# Reading a nanobody interface, swap by swap

The target is a Halobacterial output domain-containing protein from the Rhizobium/Agrobacterium group; the sequence may be one domain of it. The binder is a nanobody. Residues are numbered sequentially along each chain shown, not by an antibody scheme.

Target sequence: MINPREQVISCFNERGSVVTIIKAMRKPDPDAVDEAPLTVIYYTVDGYLVELLPDGNFEIVLTREKLTRAK

Starting binder sequence: QVQLVETGGGLVQAGGSLRLSCVASGGTFSRYDMGWFRQAPGKERDFVAGISRIFGYTYYQDSVKGRFTISRDNAKNTVYLQMNSLKPEDTAVYYCKAVRLDYSGGGYTIEVWGRGTLVTVSS

The target's site combines three kinds of surface. One loop, from Pro28 to Pro37, is rich in acidic residues. A second stretch, Val45 to Leu49, exposes backbone as well as the Tyr48 ring. Beside them lies a greasy patch around Val61 and Leu62, bordered by the charged residues Glu51 and Arg64.

The starting binder meets all three. In CDR1, binder Arg31 pairs with target Asp31, and binder Asp33 hydrogen-bonds to the backbone of target Leu49. CDR2 lies along target residues 46 to 48. In CDR3, binder Lys97 and Val99 cover Leu62, Arg100 pairs with target Asp29, and Glu111 pairs with target Arg64.

Every structure and every verdict below is a computed prediction with no experiment behind it, so whether any of these designs really binds is unknown.

## Methionine 34 to valine, arginine 53 to valine, threonine 109 to isoleucine

We are deciding which designs to keep. Should the variant with these three swaps, in CDR1, CDR2 and CDR3 respectively, bind worse than the starting design?

No, it is predicted to bind about as well, so the starting design remains the best design so far. Binder residue 34 only grazes target Leu62 before and after. Arg53 gives up faint touches on Pro28 and Pro30. Ile109 keeps Thr109's packing on Val61 and adds Leu49 and Glu51. The extra greasy contact probably counts for little here, or is offset by the other swaps.

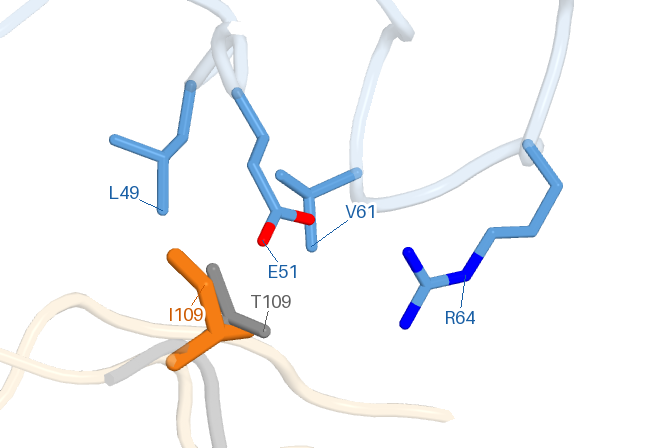
Close-up of threonine 109 to isoleucine, with the old side chain gray, the new one orange and target residues Leu49, Glu51, Val61 and Arg64 blue. Only one of the repeated predictions is pictured each time, with dashes for its possible hydrogen bonds; only those that persist from model to model count as bonds in the text.

## Serine 30 to leucine, aspartate 33 to methionine, serine 52 to threonine

Do two swaps in CDR1 and one in CDR2 improve the binder's affinity for the target?

No, predicted affinity drops sharply, and the best design so far is kept. Ser30 barely meets target Asp31, but the other two do real work. Asp33 packs on Tyr48 and its side chain hydrogen-bonds to the backbone of Leu49; Ser52 does the same to the backbone of Asp46 while packing on Gly47 and Tyr48. The variant has no reliable predicted placement, so its new contacts can't be read. Methionine is a poor stand-in for aspartate's hydrogen bond, which may be part of the loss.

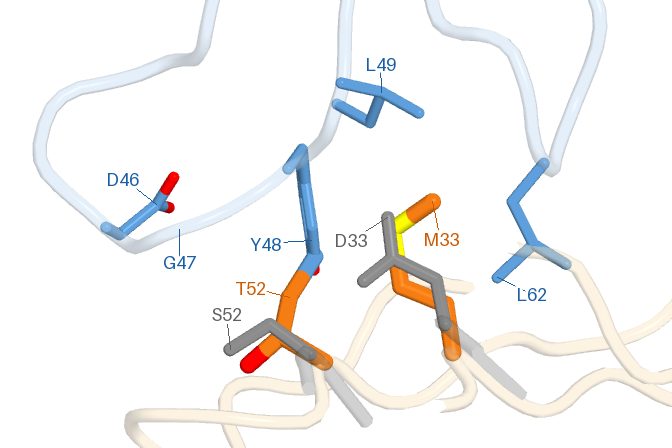
Close-up of aspartate 33 to methionine and serine 52 to threonine, with target residues Asp46, Gly47, Tyr48, Leu49 and Leu62.

## Aspartate 33 to histidine, tyrosine 59 to arginine, valine 99 to leucine, threonine 109 to arginine

What is the expected effect on binding of changing one residue in CDR1, one in CDR2 and two in CDR3?

These swaps are expected to diminish binding greatly, and none is carried forward. Before them, Asp33 holds Tyr48 and Leu49, Tyr59 hydrogen-bonds to target Arg15, Val99 packs on Val61 and Leu62, and Thr109 packs on Val61. Afterwards the model is unsure where the binder sits. An arginine at 59 would put positive charge near Arg15, a plausible source of repulsion, though four swaps together leave the blame unassigned.

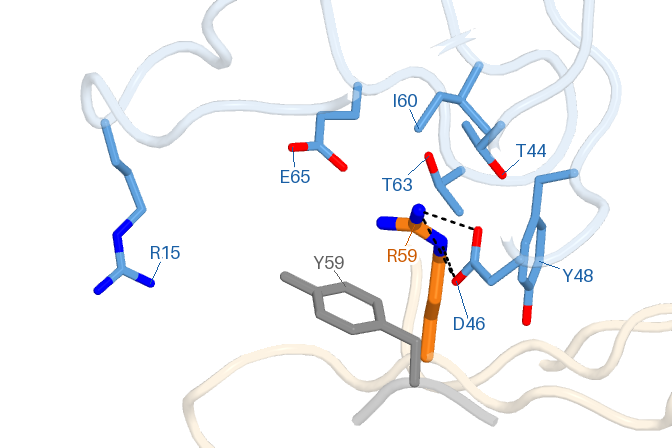
Close-up of tyrosine 59 to arginine, with target residues Arg15, Thr44, Asp46, Tyr48, Ile60, Thr63 and Glu65.

## Tyrosine 103 to phenylalanine, threonine 109 to isoleucine

What is the expected binding outcome of these two CDR3 swaps?

Binding is probably unchanged, so the best design so far stands. Phe103 keeps Tyr103's packing on target Pro28 and Thr39 and adds Ile41. Ile109 keeps Val61 and adds Leu49. Elsewhere, binder Arg31 loses its packing on Asp29 and Ile54 loses Tyr43. These small gains and losses may simply cancel.

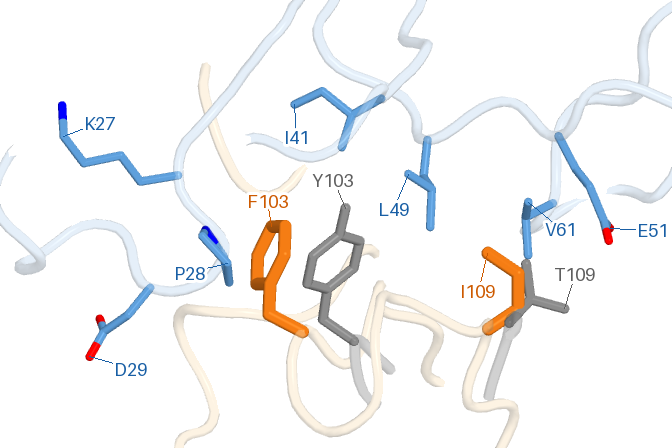
Close-up of tyrosine 103 to phenylalanine and threonine 109 to isoleucine, with target residues Lys27, Pro28, Asp29, Ile41, Leu49, Glu51 and Val61.

## Phenylalanine 55 to aspartate, glutamate 111 to threonine

Does this pair, one swap in CDR2 and one in CDR3, reduce binding to the target?

Yes, it is predicted to reduce it, and both swaps are dropped. Phe55 packs on target Asp46 and Gly47, whereas Asp55 makes no lasting contact. Glu111 forms a salt bridge with Arg64, whereas Thr111 merely brushes Val61. Each swap gives up an interaction that its replacement doesn't restore, which probably explains the loss, though not how it divides.

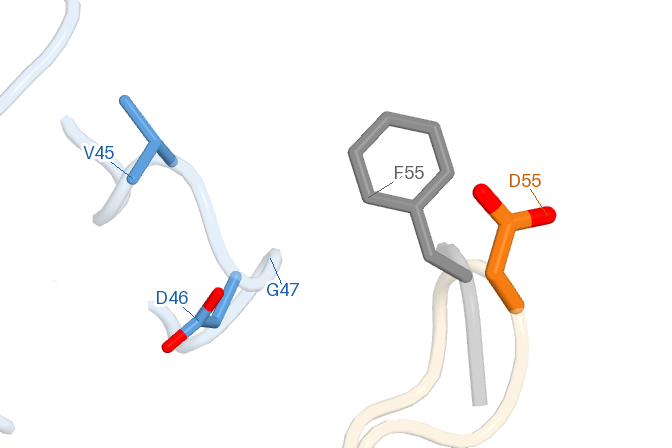
Close-up of phenylalanine 55 to aspartate, with target residues Val45, Asp46 and Gly47.

## Methionine 34 to alanine, tyrosine 57 to glutamate

Should a variant with a smaller residue in CDR1 and an acidic one in CDR2 bind worse than the best design so far?

No, it is predicted to bind better, and both swaps are carried forward. Ala34 still only skims Leu62. Glu57 keeps the packing on target Asp46 and the hydrogen bond from its own backbone to Tyr48, but now holds negative charge close to Asp46. That charge should not help, so the local contacts don't explain the gain. Lys97 does pick up a hydrogen bond to the backbone of Val61, which may contribute.

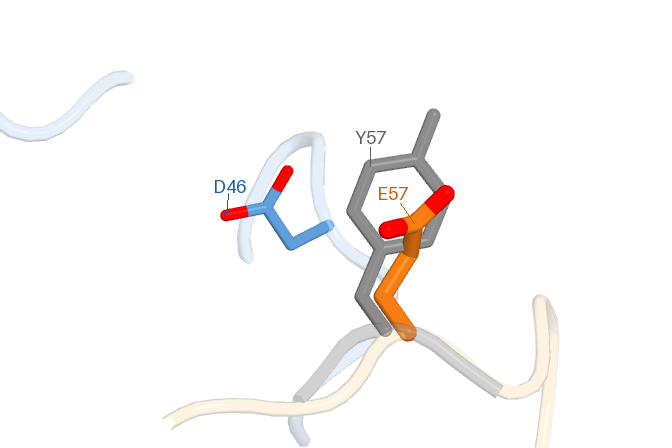
Close-up of tyrosine 57 to glutamate, with target residue Asp46.

## Threonine 58 to leucine, threonine 109 to histidine

Does changing these two threonines, in CDR2 and CDR3, improve the binder's affinity?

No, predicted affinity drops, and both threonines stay. Residue 58 has only a glancing touch on Tyr48 either way. His109 retains Thr109's packing on Glu51 and Val61 and adds Leu49, while Ser52 gains a backbone hydrogen bond to Tyr48. On contacts alone this looks no poorer, so they don't account for the result.

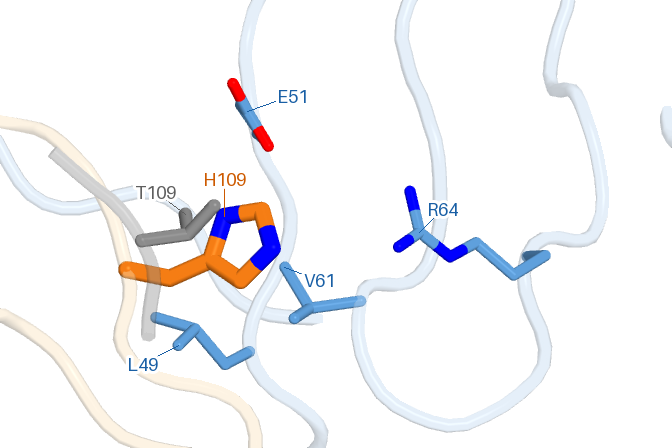
Close-up of threonine 109 to histidine, with target residues Leu49, Glu51, Val61 and Arg64.

## Leucine 101 to valine, threonine 109 to glutamate

What is the expected effect on binding of these two CDR3 swaps?

They are expected to diminish it, so neither is kept. Val101 still packs on target Leu49, as Leu101 does. Glu109 keeps Glu51 and Val61 in reach and gains a salt bridge with Arg64, but sits near the acidic Glu51 and Glu59. Lys97 also loses its hydrogen bond to the backbone of Val61. Repulsion between the acids may outweigh the new salt bridge.

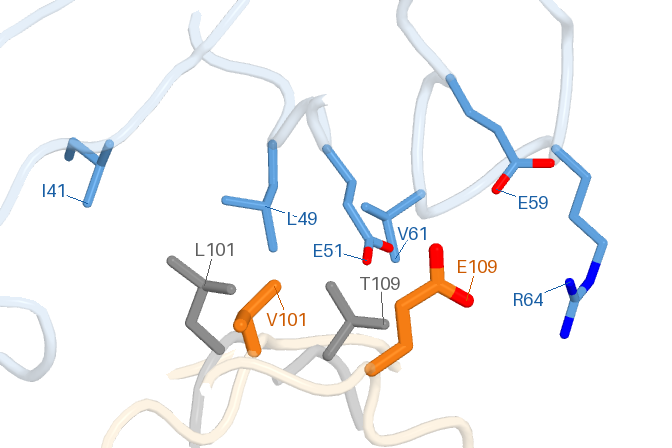
Close-up of threonine 109 to glutamate and leucine 101 to valine, with target residues Ile41, Leu49, Glu51, Glu59, Val61 and Arg64.

## Glycine 50 to valine, isoleucine 54 to glutamine, valine 99 to methionine

What is the expected binding outcome of two swaps in CDR2 and one in CDR3?

Binding is probably much diminished, and the best design so far is unchanged. Gly50 offers a backbone hydrogen bond to Tyr48, Ile54 packs on Tyr43 and Gly47, and Val99 packs on Val61 and Leu62. No trustworthy arrangement emerges for the variant. Valine adds bulk where glycine has no side chain, which may disturb this close approach, but the three swaps can't be separated.

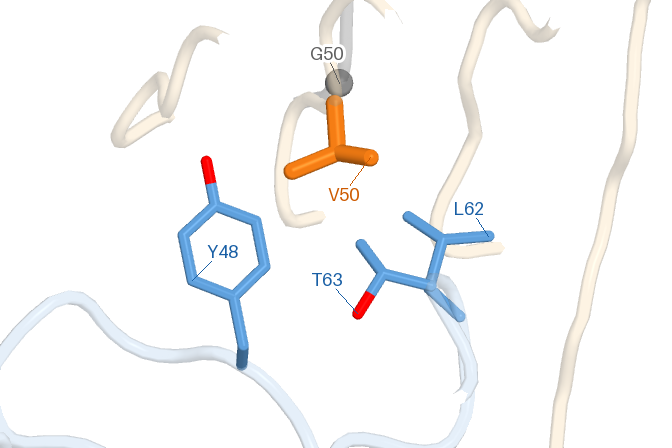
Close-up of glycine 50 to valine, with target residues Tyr48, Leu62 and Thr63.

## Isoleucine 54 to lysine, tyrosine 59 to tryptophan, threonine 109 to isoleucine

Does this trio, two swaps in CDR2 and one in CDR3, reduce binding to the target?

No, it is predicted to increase it, and all three swaps are carried forward. Lys54 keeps the packing on Tyr43 and Gly47 despite nearing the like-charged Arg26. Trp59 gives up Tyr59's hydrogen bond to Arg15 but packs on Ile60 and Thr63 as well as Tyr48. Ile109 adds Leu49 to Glu51 and Val61. Phe37 also gains Thr63, and Ser52 a backbone hydrogen bond to Tyr48. Tryptophan's larger aromatic surface is a likely contributor, though not an isolated one.

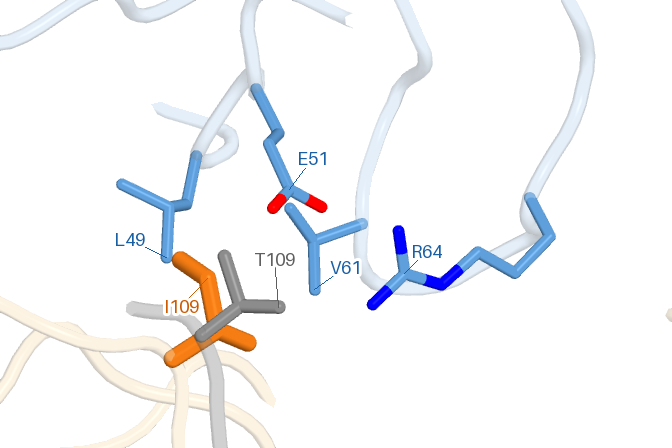
Close-up of threonine 109 to isoleucine, with target residues Leu49, Glu51, Val61 and Arg64.

## Lysine 97 to tyrosine, isoleucine 109 to arginine

Should the variant with these two CDR3 swaps bind worse than the best design so far?

Yes, far worse by prediction, so Lys97 and Ile109 remain. Lys97 hydrogen-bonds to the backbone of Val61 and Leu62 and packs on Leu62, even with Arg64 close by. Ile109 packs on Leu49, Glu51 and Val61. The variant's own position is too uncertain to read. Replacing greasy isoleucine with a positive residue near Arg64 is a plausible part of the harm.

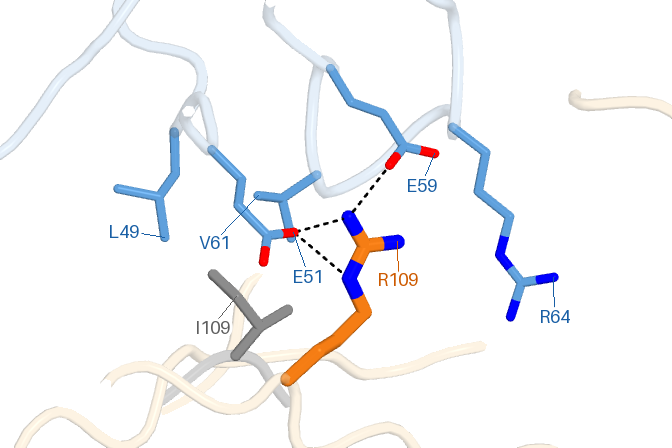
Close-up of isoleucine 109 to arginine, with target residues Leu49, Glu51, Glu59, Val61 and Arg64.

## Aspartate 33 to proline, serine 52 to threonine, lysine 97 to serine, isoleucine 109 to leucine

Do these four swaps, one each in CDR1 and CDR2 and two in CDR3, improve affinity?

No, predicted affinity falls a long way, and the best design so far is retained. At stake are side-chain hydrogen bonds from Asp33 to the backbone of Leu49, from Ser52 to that of Asp46, and from Lys97 to that of Val61 and Leu62, plus Ile109's packing. The replacements have no dependable modelled contacts. Proline's side chain cannot hydrogen-bond as aspartate's does, a likely cost among several possible ones.

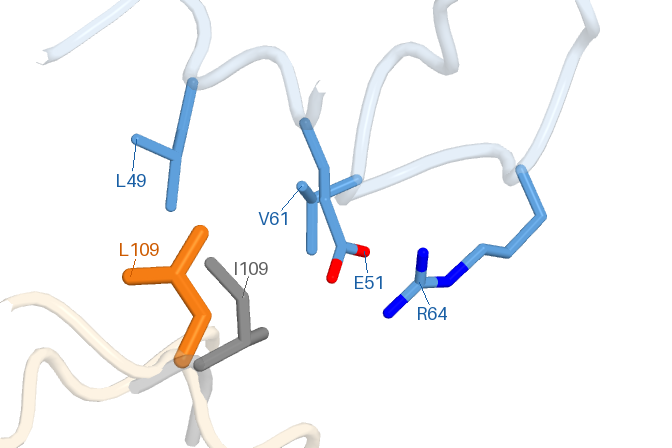
Close-up of isoleucine 109 to leucine, the variant laid onto the earlier design's pose, with target residues Leu49, Glu51, Val61 and Arg64.

## Aspartate 33 to asparagine, threonine 58 to arginine, leucine 101 to phenylalanine, glutamate 111 to lysine

What is the expected effect of these swaps, spread over all three CDRs?

They are expected to diminish binding, and none is adopted. Asn33 still hydrogen-bonds to the backbone of Leu49, adds that of Gly47, and packs on Leu62 as well as Tyr48. Arg58 only grazes Tyr48, like Thr58. Phe101 adds Thr39 to Ile41 and Leu49, and Tyr103 gains Arg26 and Thr39. Against this, Lys54 loses Tyr43 and Gly47, and Lys111 packs on Val61 where Glu111 had its salt bridge with Arg64. Reversing that charge is a likely cost.

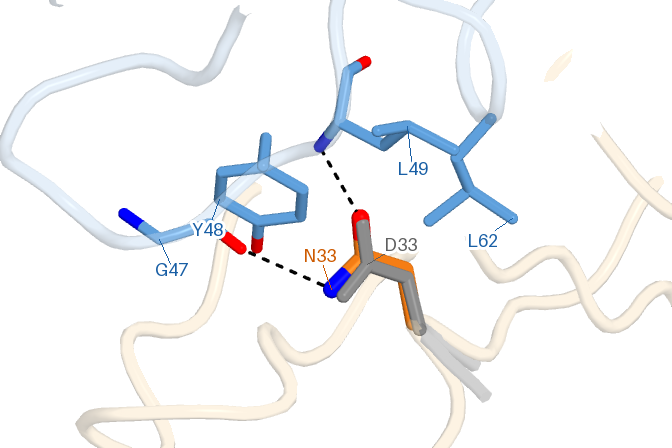
Close-up of aspartate 33 to asparagine, with target residues Gly47, Tyr48, Leu49 and Leu62.

## Isoleucine 51 to phenylalanine, lysine 97 to isoleucine

What is the expected binding outcome of this swap in CDR2 and this one in CDR3?

Binding is probably much diminished, so both originals stay. Phe51 keeps the backbone hydrogen bond to Tyr48. Ile97 still packs on Leu62 but loses Lys97's hydrogen bonds to the backbone of Val61 and Leu62. New packing by Asp33 and Phe47 on Leu62, and by Phe37 on Arg64, evidently doesn't compensate. Isoleucine's side chain cannot hydrogen-bond, which probably matters here.

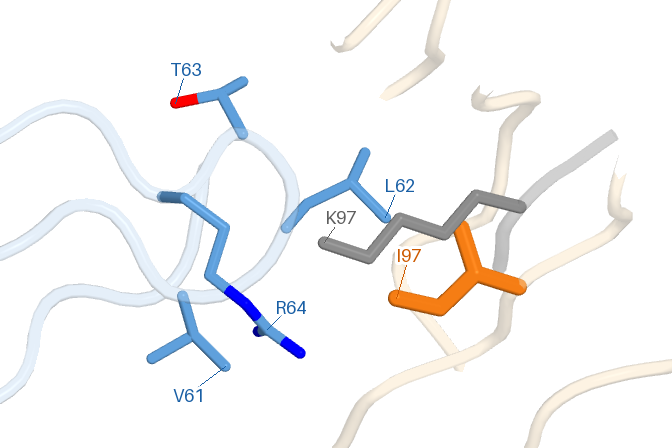
Close-up of lysine 97 to isoleucine, with target residues Val61, Leu62, Thr63 and Arg64.

## Arginine 53 to serine, aspartate 102 to arginine, glycine 107 to proline, isoleucine 110 to threonine

Does this set, one swap in CDR2 and three in CDR3, reduce binding?

No, it is predicted to increase it, and all four swaps are carried forward. Ser53 loses only a faint touch on Gly47, and residue 110 has no steady contact either way. Asp102 and Gly107 also had none, but Arg102 now forms a salt bridge with target Asp29 and Pro107 packs on Thr39. Nearby, Arg100 bridges to both Asp29 and Asp31, and Arg31 packs on Pro30. Putting positive charge in place of negative beside this acidic loop probably helps.

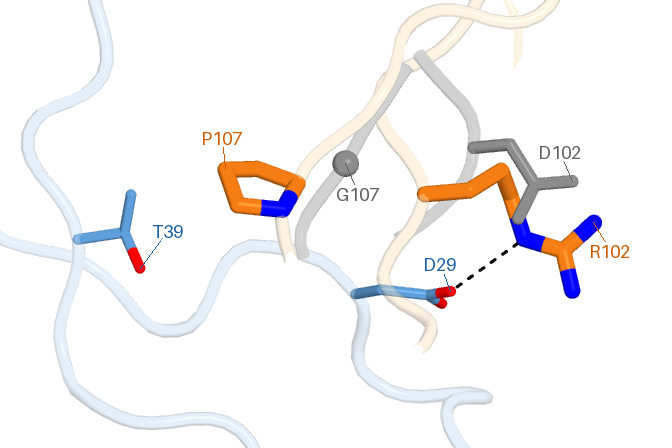
Close-up of aspartate 102 to arginine and glycine 107 to proline, with target residues Asp29 and Thr39.

## Aspartate 33 to serine, glycine 35 to leucine, tyrosine 103 to phenylalanine

Should a variant with two swaps in CDR1 and one in CDR3 bind worse than the best design so far?

Yes, far worse by prediction, and all three are rejected. Asp33 keeps its usual grip on Tyr48 and Leu49, and Gly35 lightly touches Leu62. Tyr103 now packs on Pro28, Ala32, Asp34, Ala36 and Pro37, with a backbone hydrogen bond to Asp29. The variant's predicted position is unsettled. Leucine's bulk in place of glycine may not fit, but the fault can't be pinned on one swap.

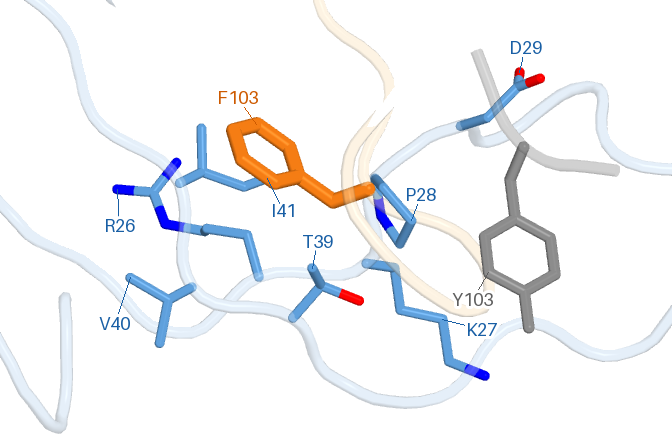
Close-up of tyrosine 103 to phenylalanine, the variant laid onto the earlier design's pose, with target residues Arg26, Lys27, Pro28, Asp29, Thr39, Val40 and Ile41.

## The design that comes out on top

The overall best is the design carrying alanine 34, serine 53, lysine 54, glutamate 57, tryptophan 59, arginine 102, proline 107, isoleucine 109 and threonine 110. It is predicted to bind far better than the start.

Final binder sequence: QVQLVETGGGLVQAGGSLRLSCVASGGTFSRYDAGWFRQAPGKERDFVAGISSKFGETWYQDSVKGRFTISRDNAKNTVYLQMNSLKPEDTAVYYCKAVRLRYSGGPYITEVWGRGTLVTVSS

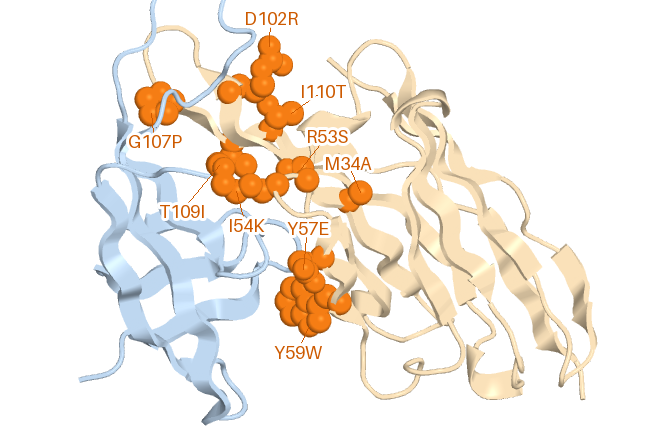
The whole final complex, with the target pale blue, the binder pale orange and the side chains that differ from the start shown as orange spheres.

## What this target wants from a binder

The predictions favor positive charge facing the acidic loop: arginines at binder positions 31, 100 and 102 answer target Asp29 and Asp31. Across the interface, target Arg64 wants an acid, and Glu111 supplies it; both designs that lost it scored worse, though always with other swaps alongside.

Along target residues 46 to 48, the predictions favor keeping Gly50 small, Ser52 as it is, and Phe55 aromatic. At 59, tryptophan appears in a winning set and arginine in a losing one. Lys54 and Glu57 also arrive in winning sets, but their nearby like charges leave the reason open.

Asp33 and Lys97 look like anchors, each hydrogen-bonding to target backbone. Every set that replaced either one fared worse, even when asparagine 33 kept the hydrogen bonds. Val99 is best left alone on the same evidence.

At 109, beside Leu49, Glu51 and Val61, isoleucine is tolerated or part of a gain, while sets with histidine, glutamate, arginine or leucine all lost. The leucine result came with three riskier swaps, so it says least. The surest things to avoid are charge facing like charge without compensation, bulk in place of the glycines, and trading a hydrogen bond to target backbone for grease alone.